# Minibinder mutations against a Sphingobacterium DUF4369 protein

The target is a DUF4369 domain-containing protein from Sphingobacterium.

Target sequence: MKKIATSIFLVLSCLGTVSAQGQRFQLTIKGKQFPAKSKAFVRYIVDRKLTIDSINFGSNDVIYKGEIMEPTQVMLFYSKDGASFWNRKGGPMERLTFYVDPMEPNTQITVQCPFESSLVKGGKLQVAYKQYQDYLNSYEKKLMVQQSKRADLYQ

Starting binder sequence: DDERERDEALRRLLRVILRFLAREARSKGDPEAFRRAREALNELASGSGRSLEAIFRRIVEIRERLRQ

Backbone model:
Amino acid sequence: MKKIATSIFLVLSCLGTVSAQGQRFQLTIKGKQFPAKSKAFVRYIVDRKLTIDSINFGSNDVIYKGEIMEPTQVMLFYSKDGASFWNRKGGPMERLTFYVDPMEPNTQITVQCPFESSLVKGGKLQVAYKQYQDYLNSYEKKLMVQQSKRADLYQ
Amino acid sequence: DDERERDEALRRLLRVILRFLAREARSKGDPEAFRRAREALNELASGSGRSLEAIFRRIVEIRERLRQ
Repeated sequence: MKKIATSIFLVLSCLGTVSAQGQRFQLTIKGKQFPAKSKAFVRYIVDRKLTIDSINFGSNDVIYKGEIMEPTQVMLFYSKDGASFWNRKGGPMERLTFYVDPMEPNTQITVQCPFESSLVKGGKLQVAYKQYQDYLNSYEKKLMVQQSKRADLYQ
Repeated sequence: DDERERDEALRRLLRVILRFLAREARSKGDPEAFRRAREALNELASGSGRSLEAIFRRIVEIRERLRQ
């Protein structure tokens, strides 16, 4: 009995310790002052399910803890007046898009105005996102030059 | 060494972006955009030696198509 139970327990322990079903990640959101009624909403997809969680801002740094299974896009939405994520009276919410890798799960966000300019300090995946953004900016500059040349040709 | 780690991080990022683009393409009913996103994902997974810049360009083109 005990030898069989020990063997079963060891096998279950090995299976349980290799779980990549959910790995923790953490957002530390820093700001000088937030309006007392303001909220943030964290949006990401885990196991094909959309997760949207609300964060109430306080007087200090806000800690959000979640779970992801793989490198994932995360969005942080800012509601200055505290309106619900699903209530779109004031039009689109300001948002911040960043990327979280479960292997480097801690992300620090320093809120700025406009909200989209907030600083995101994360792991190597987030650094790679900045490189990707630089490529997009370069591509947009090339398009603007081409459009100017076409306008000249039509004159 | 650091260059290798940056390349690996870029490949991981591009896979995430392409997965989201494929989802968007399916949601908008654009099978060509979906096919292009899946094709780029397969190229990244195989490690075929395609330049990351070529994958970036495909992403830009898919995004532009979905924006219209």

Every structure here is computed, and every effect comes from comparing predicted interfaces rather than from measurement.

## The middle of helix 1 and the far end of helix 3

Should I prioritize L13F/L14I/R57V when choosing which binders to make?

Prediction: No, binding falls relative to the parent (the best design so far, here the starting binder). F13 keeps leucine's contacts with target Y99, L125, A128, Y129 and Y132. I14 gives up a faint touch on target Y132, and V57 trades one on Y135 for packing on Y139. Binder R23 replaces R19 in pairing with target E70, while V16 and F20 lose target T72 and Q73, respectively. Phenylalanine may displace helix 1, but its effect is not isolated.

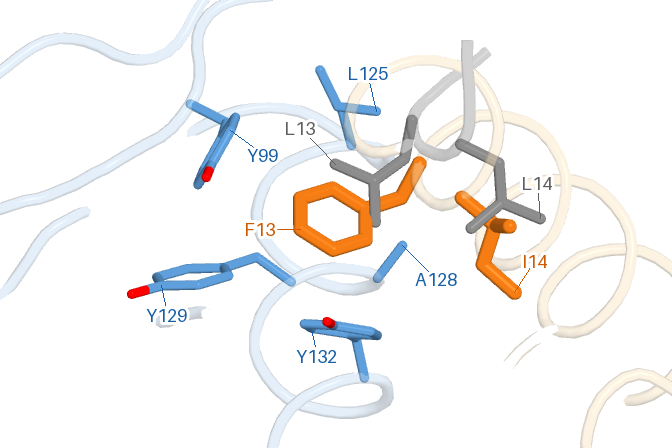
L13F/L14I beside target Y99, L125, A128, Y129 and Y132, with old side chains gray, new ones orange and target residues blue. The close-ups each come from a single predicted structure, whose polar contacts are dashed; the text counts only contacts that most of the models share.

Plainly put, does R63W help or harm binding?

Prediction: It harms binding greatly. The parent's R63, on helix 3, only grazes target Y132 and L136, yet the tryptophan design cannot be placed reliably. Such light contacts do not explain so large a loss.

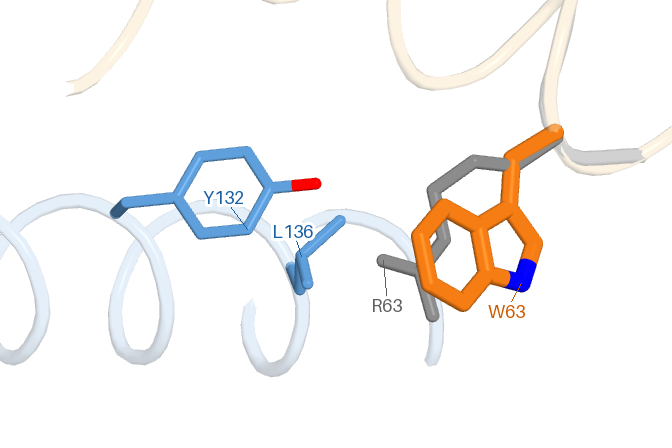
R63W overlaid on the parent's pose, near target Y132 and L136.

Would V16Q disrupt binding to the target?

Prediction: Yes, severely. V16, on helix 1, nestles against target P71, T72 and Y99, and no dependable complex emerges with glutamine. A longer, polar side chain probably suits this largely nonpolar spot poorly.

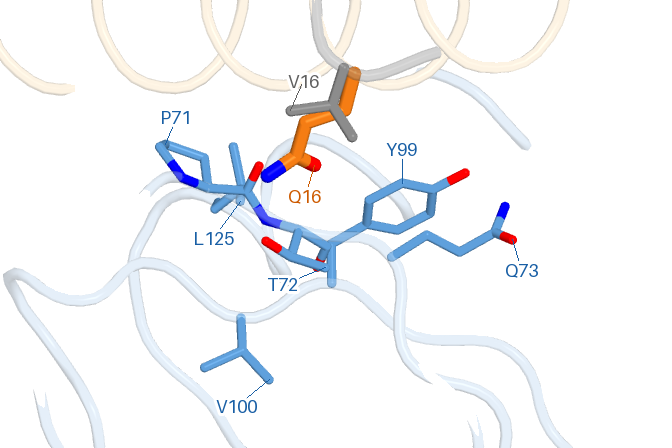
V16Q overlaid on the parent's pose, near target P71, T72 and Y99.

Can I order L13F/E53Y/I59A without worrying about losing binding?

Prediction: No, binding likely drops sharply, and the binder's position becomes uncertain. In the parent, L13 sits among the target's nonpolar side chains, E53 rests on target Y135 and I59 on Y132. Enlarging the first two while trimming the third may spoil the fit of both helices.

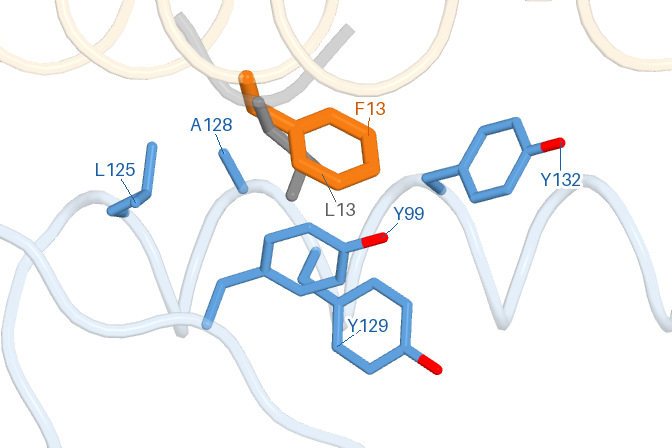
L13F among target Y99, L125, A128, Y129 and Y132.

Does L13G/R57D/R63Q deserve priority?

Prediction: No, binding falls steeply, with no trustworthy arrangement of the chains. Glycine removes the leucine that spans target Y99 to Y132, and tends to destabilize helices. That is a plausible cause, though the design also removes two arginines that lightly touch the target.

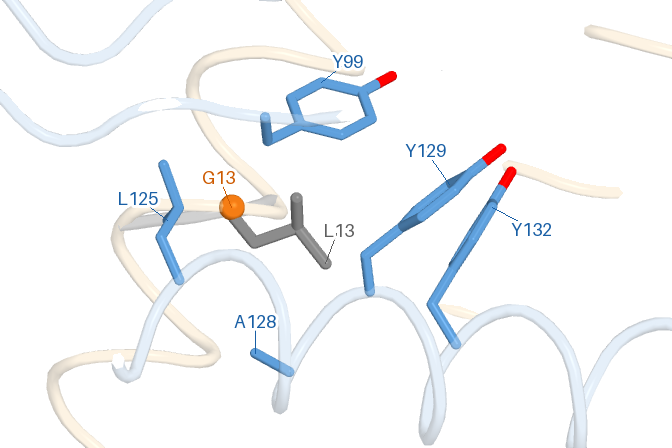
L13G overlaid on the parent's pose, near target Y99, L125, A128, Y129 and Y132.

## The face of helix 3 and its neighbors on helix 1

Does F56W help or harm?

Prediction: It does major harm. The parent's F56, on helix 3, lies against target Y132 and Y135. With tryptophan the docking is unreliable, suggesting too little room for the larger ring system.

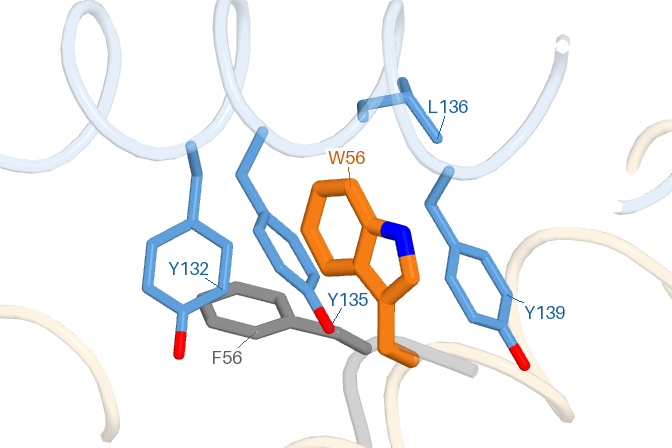
F56W beside target Y132, Y135, L136 and Y139.

Would V16Y disrupt binding?

Prediction: Yes, binding weakens. Tyrosine keeps target P71 and reaches E70, but loses valine's contacts with T72 and Y99. Binder I17, F20 and R23 also lose target Y99, Q73 and I45, respectively, as though the ring props helix 1 away from the surface.

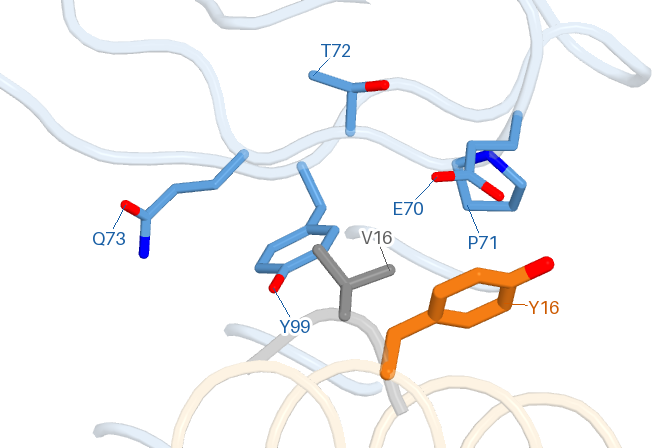
V16Y beside target E70, P71, T72, Q73 and Y99.

Is L10Q/I59M/V60L safe to order?

Prediction: No, expect much weaker binding and no well-defined pose. In the parent, L10 meets target A128, I59 meets Y132 and V60 meets Y139. Making the first polar and reshaping the others may upset this nonpolar packing, but the effects cannot be separated.

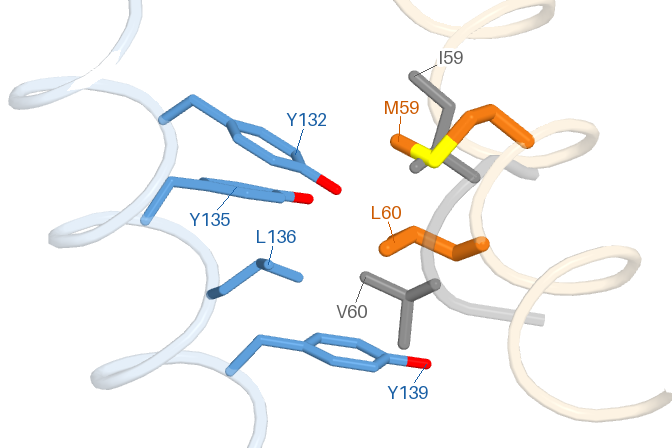
I59M/V60L near target Y132, Y135, L136 and Y139.

Should E53Q/R57K/I59V be high on my list?

Prediction: No, binding declines. Q53 hydrogen-bonds to target Y135, where glutamate only packed, and also leans on Y139. K57 brushes target Y139 instead of Y135, and the shorter V59 scarcely reaches Y132. Binder E5 loses its salt bridge to target K124, and V60 its packing on Y139. The new hydrogen bond apparently cannot offset these losses.

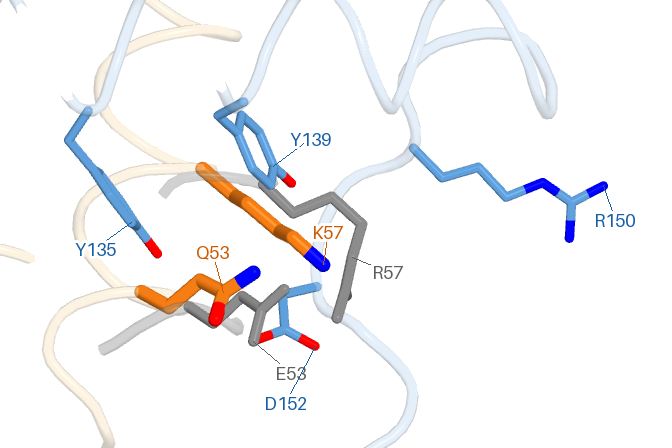
E53Q/R57K near target Y135 and Y139.

Is R63Y helpful or harmful?

Prediction: Very harmful, leaving the complex poorly defined. Like tryptophan, tyrosine replaces a flexible, charged side chain near target Y132 and L136 with a rigid ring. Arginine's charge or flexibility may matter, though its slight contacts do not show why.

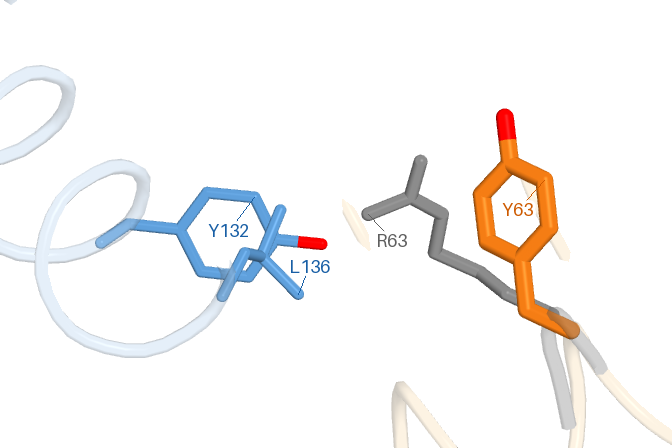
R63Y overlaid on the parent's pose, near target Y132 and L136.

Would F56I disrupt binding?

Prediction: No, it enhances binding, and this design becomes the parent. Isoleucine keeps phenylalanine's packing on target Y132 and Y135, although binder I59 loses Y132. The contacts alone do not explain the gain. Taken with F56W, it suggests that a smaller nonpolar side chain fits these tyrosines better than a bulky ring.

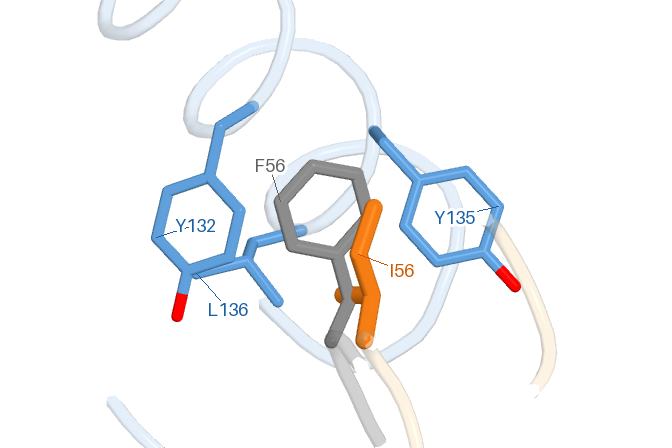
F56I beside target Y132, Y135 and L136.

Can I order V60N without losing binding?

Prediction: Yes, binding should hold steady, so the parent keeps valine. In this parent V60 just skims target L136, whereas asparagine packs against it. Binder I56 gains target L136, R57 packs on Y135, and R19 hydrogen-bonds to the backbone of P71. These additions bring no clear benefit, but position 60 seems to tolerate a small polar residue.

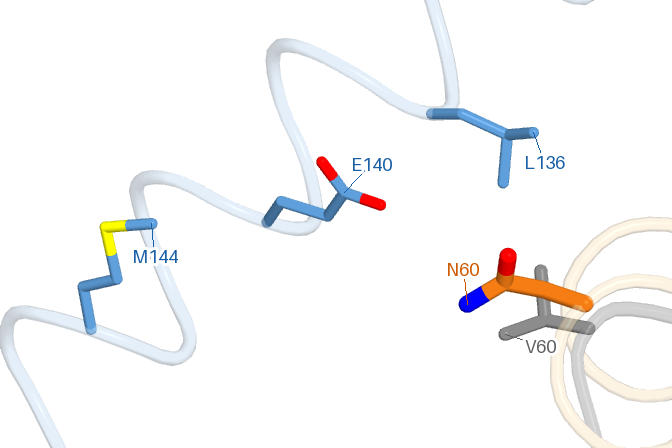
V60N near target L136, E140 and M144.

Should I prioritize L13Q/I56V/R57K?

Prediction: No, binding drops heavily, and no convincing pose remains. Glutamine puts an amide into leucine's nonpolar site, and valine shortens the side chain facing target Y132 and Y135. Lysine replaces an arginine that, in this parent, hydrogen-bonds to target Y135 and rests on Y139. Any of these could contribute.

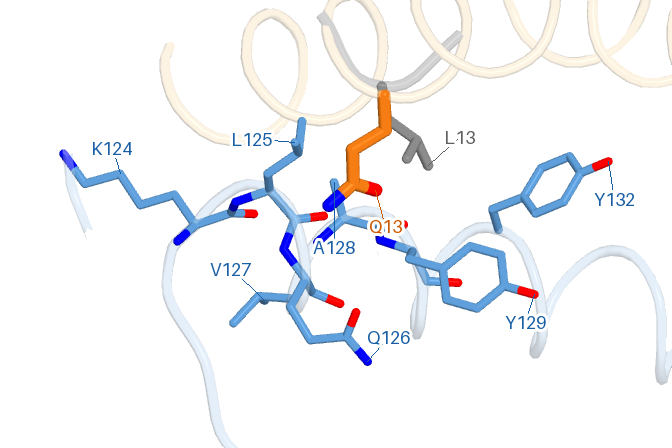
L13Q overlaid on the parent's pose, near target L125, A128, Y129 and Y132.

## Along helix 1

Does V16A help or harm binding?

Prediction: It harms binding badly. Alanine still meets target P71 and Y99 but loses T72. Binder F20 and R23 both leave target I45, and R23 pairs with E70. Since glutamine and tyrosine also fare poorly, this site seems to need valine's size as well as its nonpolar character.

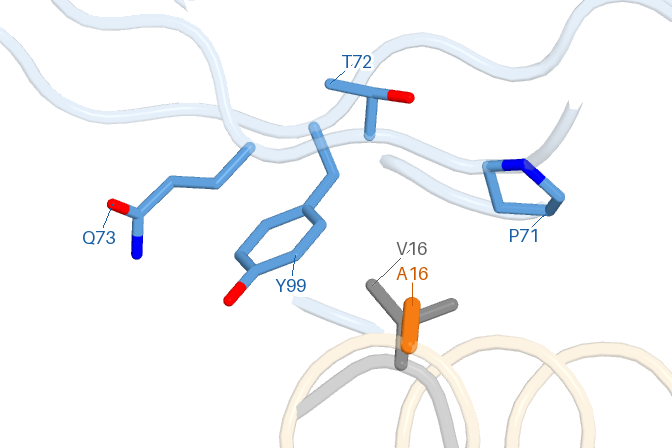
V16A beside target P71, T72, Q73 and Y99.

Would R12F disrupt binding?

Prediction: Yes, binding is reduced. Phenylalanine exchanges arginine's salt bridge with target D101 for packing on P71 and L125. Binder V16 loses target T72, F20 and R23 lose I45, and R23 again pairs with E70. The charge pair may hold helix 1 in place better than extra nonpolar contact does.

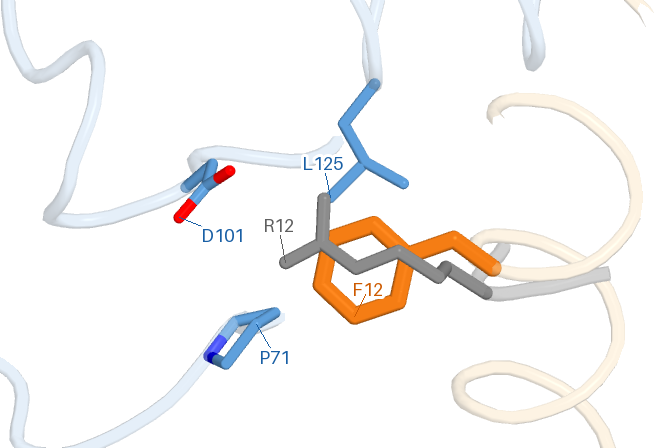
R12F near target P71, D101 and L125.

Can I safely order E5W/L10V/V60N?

Prediction: No, binding likely falls a long way. W5 forfeits glutamate's salt bridge with target K124 and lands on Y135, suggesting that the binder shifts. V10 packs on target A128, where leucine grazed A128 and Y132, and N60 only brushes L136 and Y139. V60N alone is neutral, so suspicion falls on the helix 1 mutations.

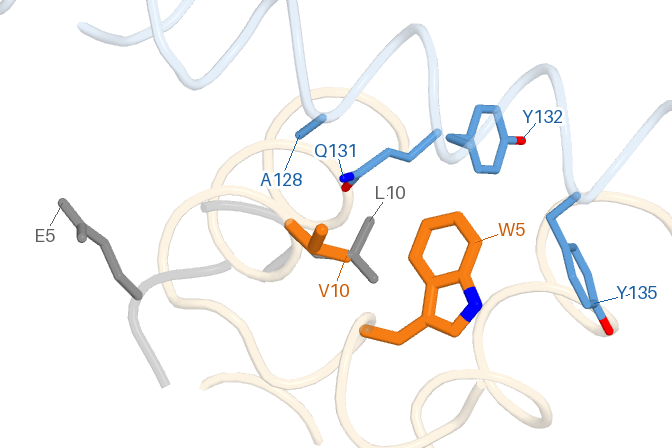
E5W/L10V near target A128, Q131, Y132 and Y135, with the parent overlaid on the new pose.

Is D1S/L10M/R26L worth prioritizing?

Prediction: Yes, binding rises, and this design becomes the parent. Where L10 only skims target A128 and Y132, the longer, flexible methionine packs on both and on Q131. Positions 1 and 26 make no lasting target contact before or after. M10 is therefore the likeliest contributor, although it is not tested alone.

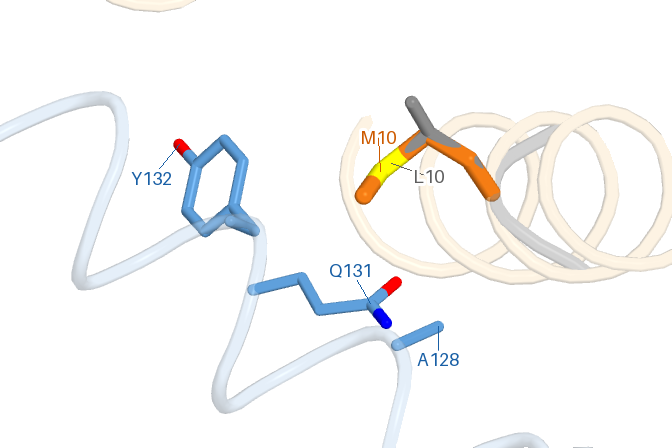
L10M beside target A128, Q131 and Y132, with the parent overlaid on the new pose.

## What this target wants from a binder

The best design carries D1S/L10M/R26L/F56I. It is predicted to bind far better than the starting binder, with a confidently modelled interface.

Final binder sequence: SDERERDEAMRRLLRVILRFLAREALSKGDPEAFRRAREALNELASGSGRSLEAIIRRIVEIRERLRQ

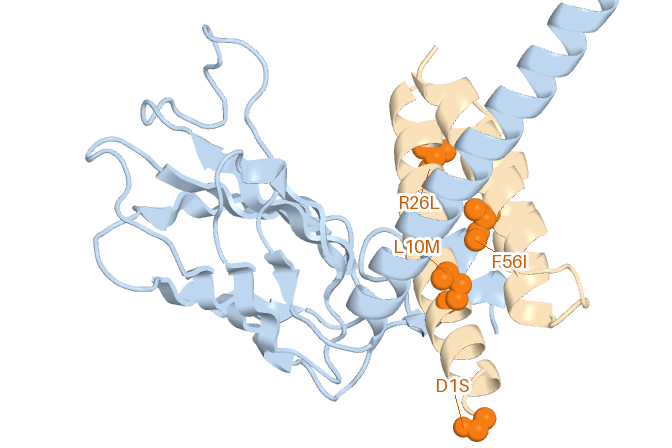
The final complex, with the target pale blue, the binder pale orange and side chains that differ from the start as orange spheres.

The predictions favor a nonpolar stripe on the binder's helix 1. L13 lies at its center, among target Y99, L125, A128, Y129 and Y132, with M10, L14 and I17 also covering Y132. V16 fits target P71, T72 and Y99, and F20 reaches I45 and Q73. Alongside, they favor positive charge, with R12 pairing with target D101 and R19 with E70.

On helix 3, they favor a medium-sized nonpolar side chain at 56, with isoleucine against target Y132 and Y135. Binder E53 rests on target Y135, and R57 and V60 on Y139, though asparagine also serves at 60.

The predictions disfavor aromatic rings at binder positions 12, 16 and 63, tryptophan at 56, and alanine or glutamine at 16. Leucine is the safest choice at 13, although every replacement there comes with other mutations.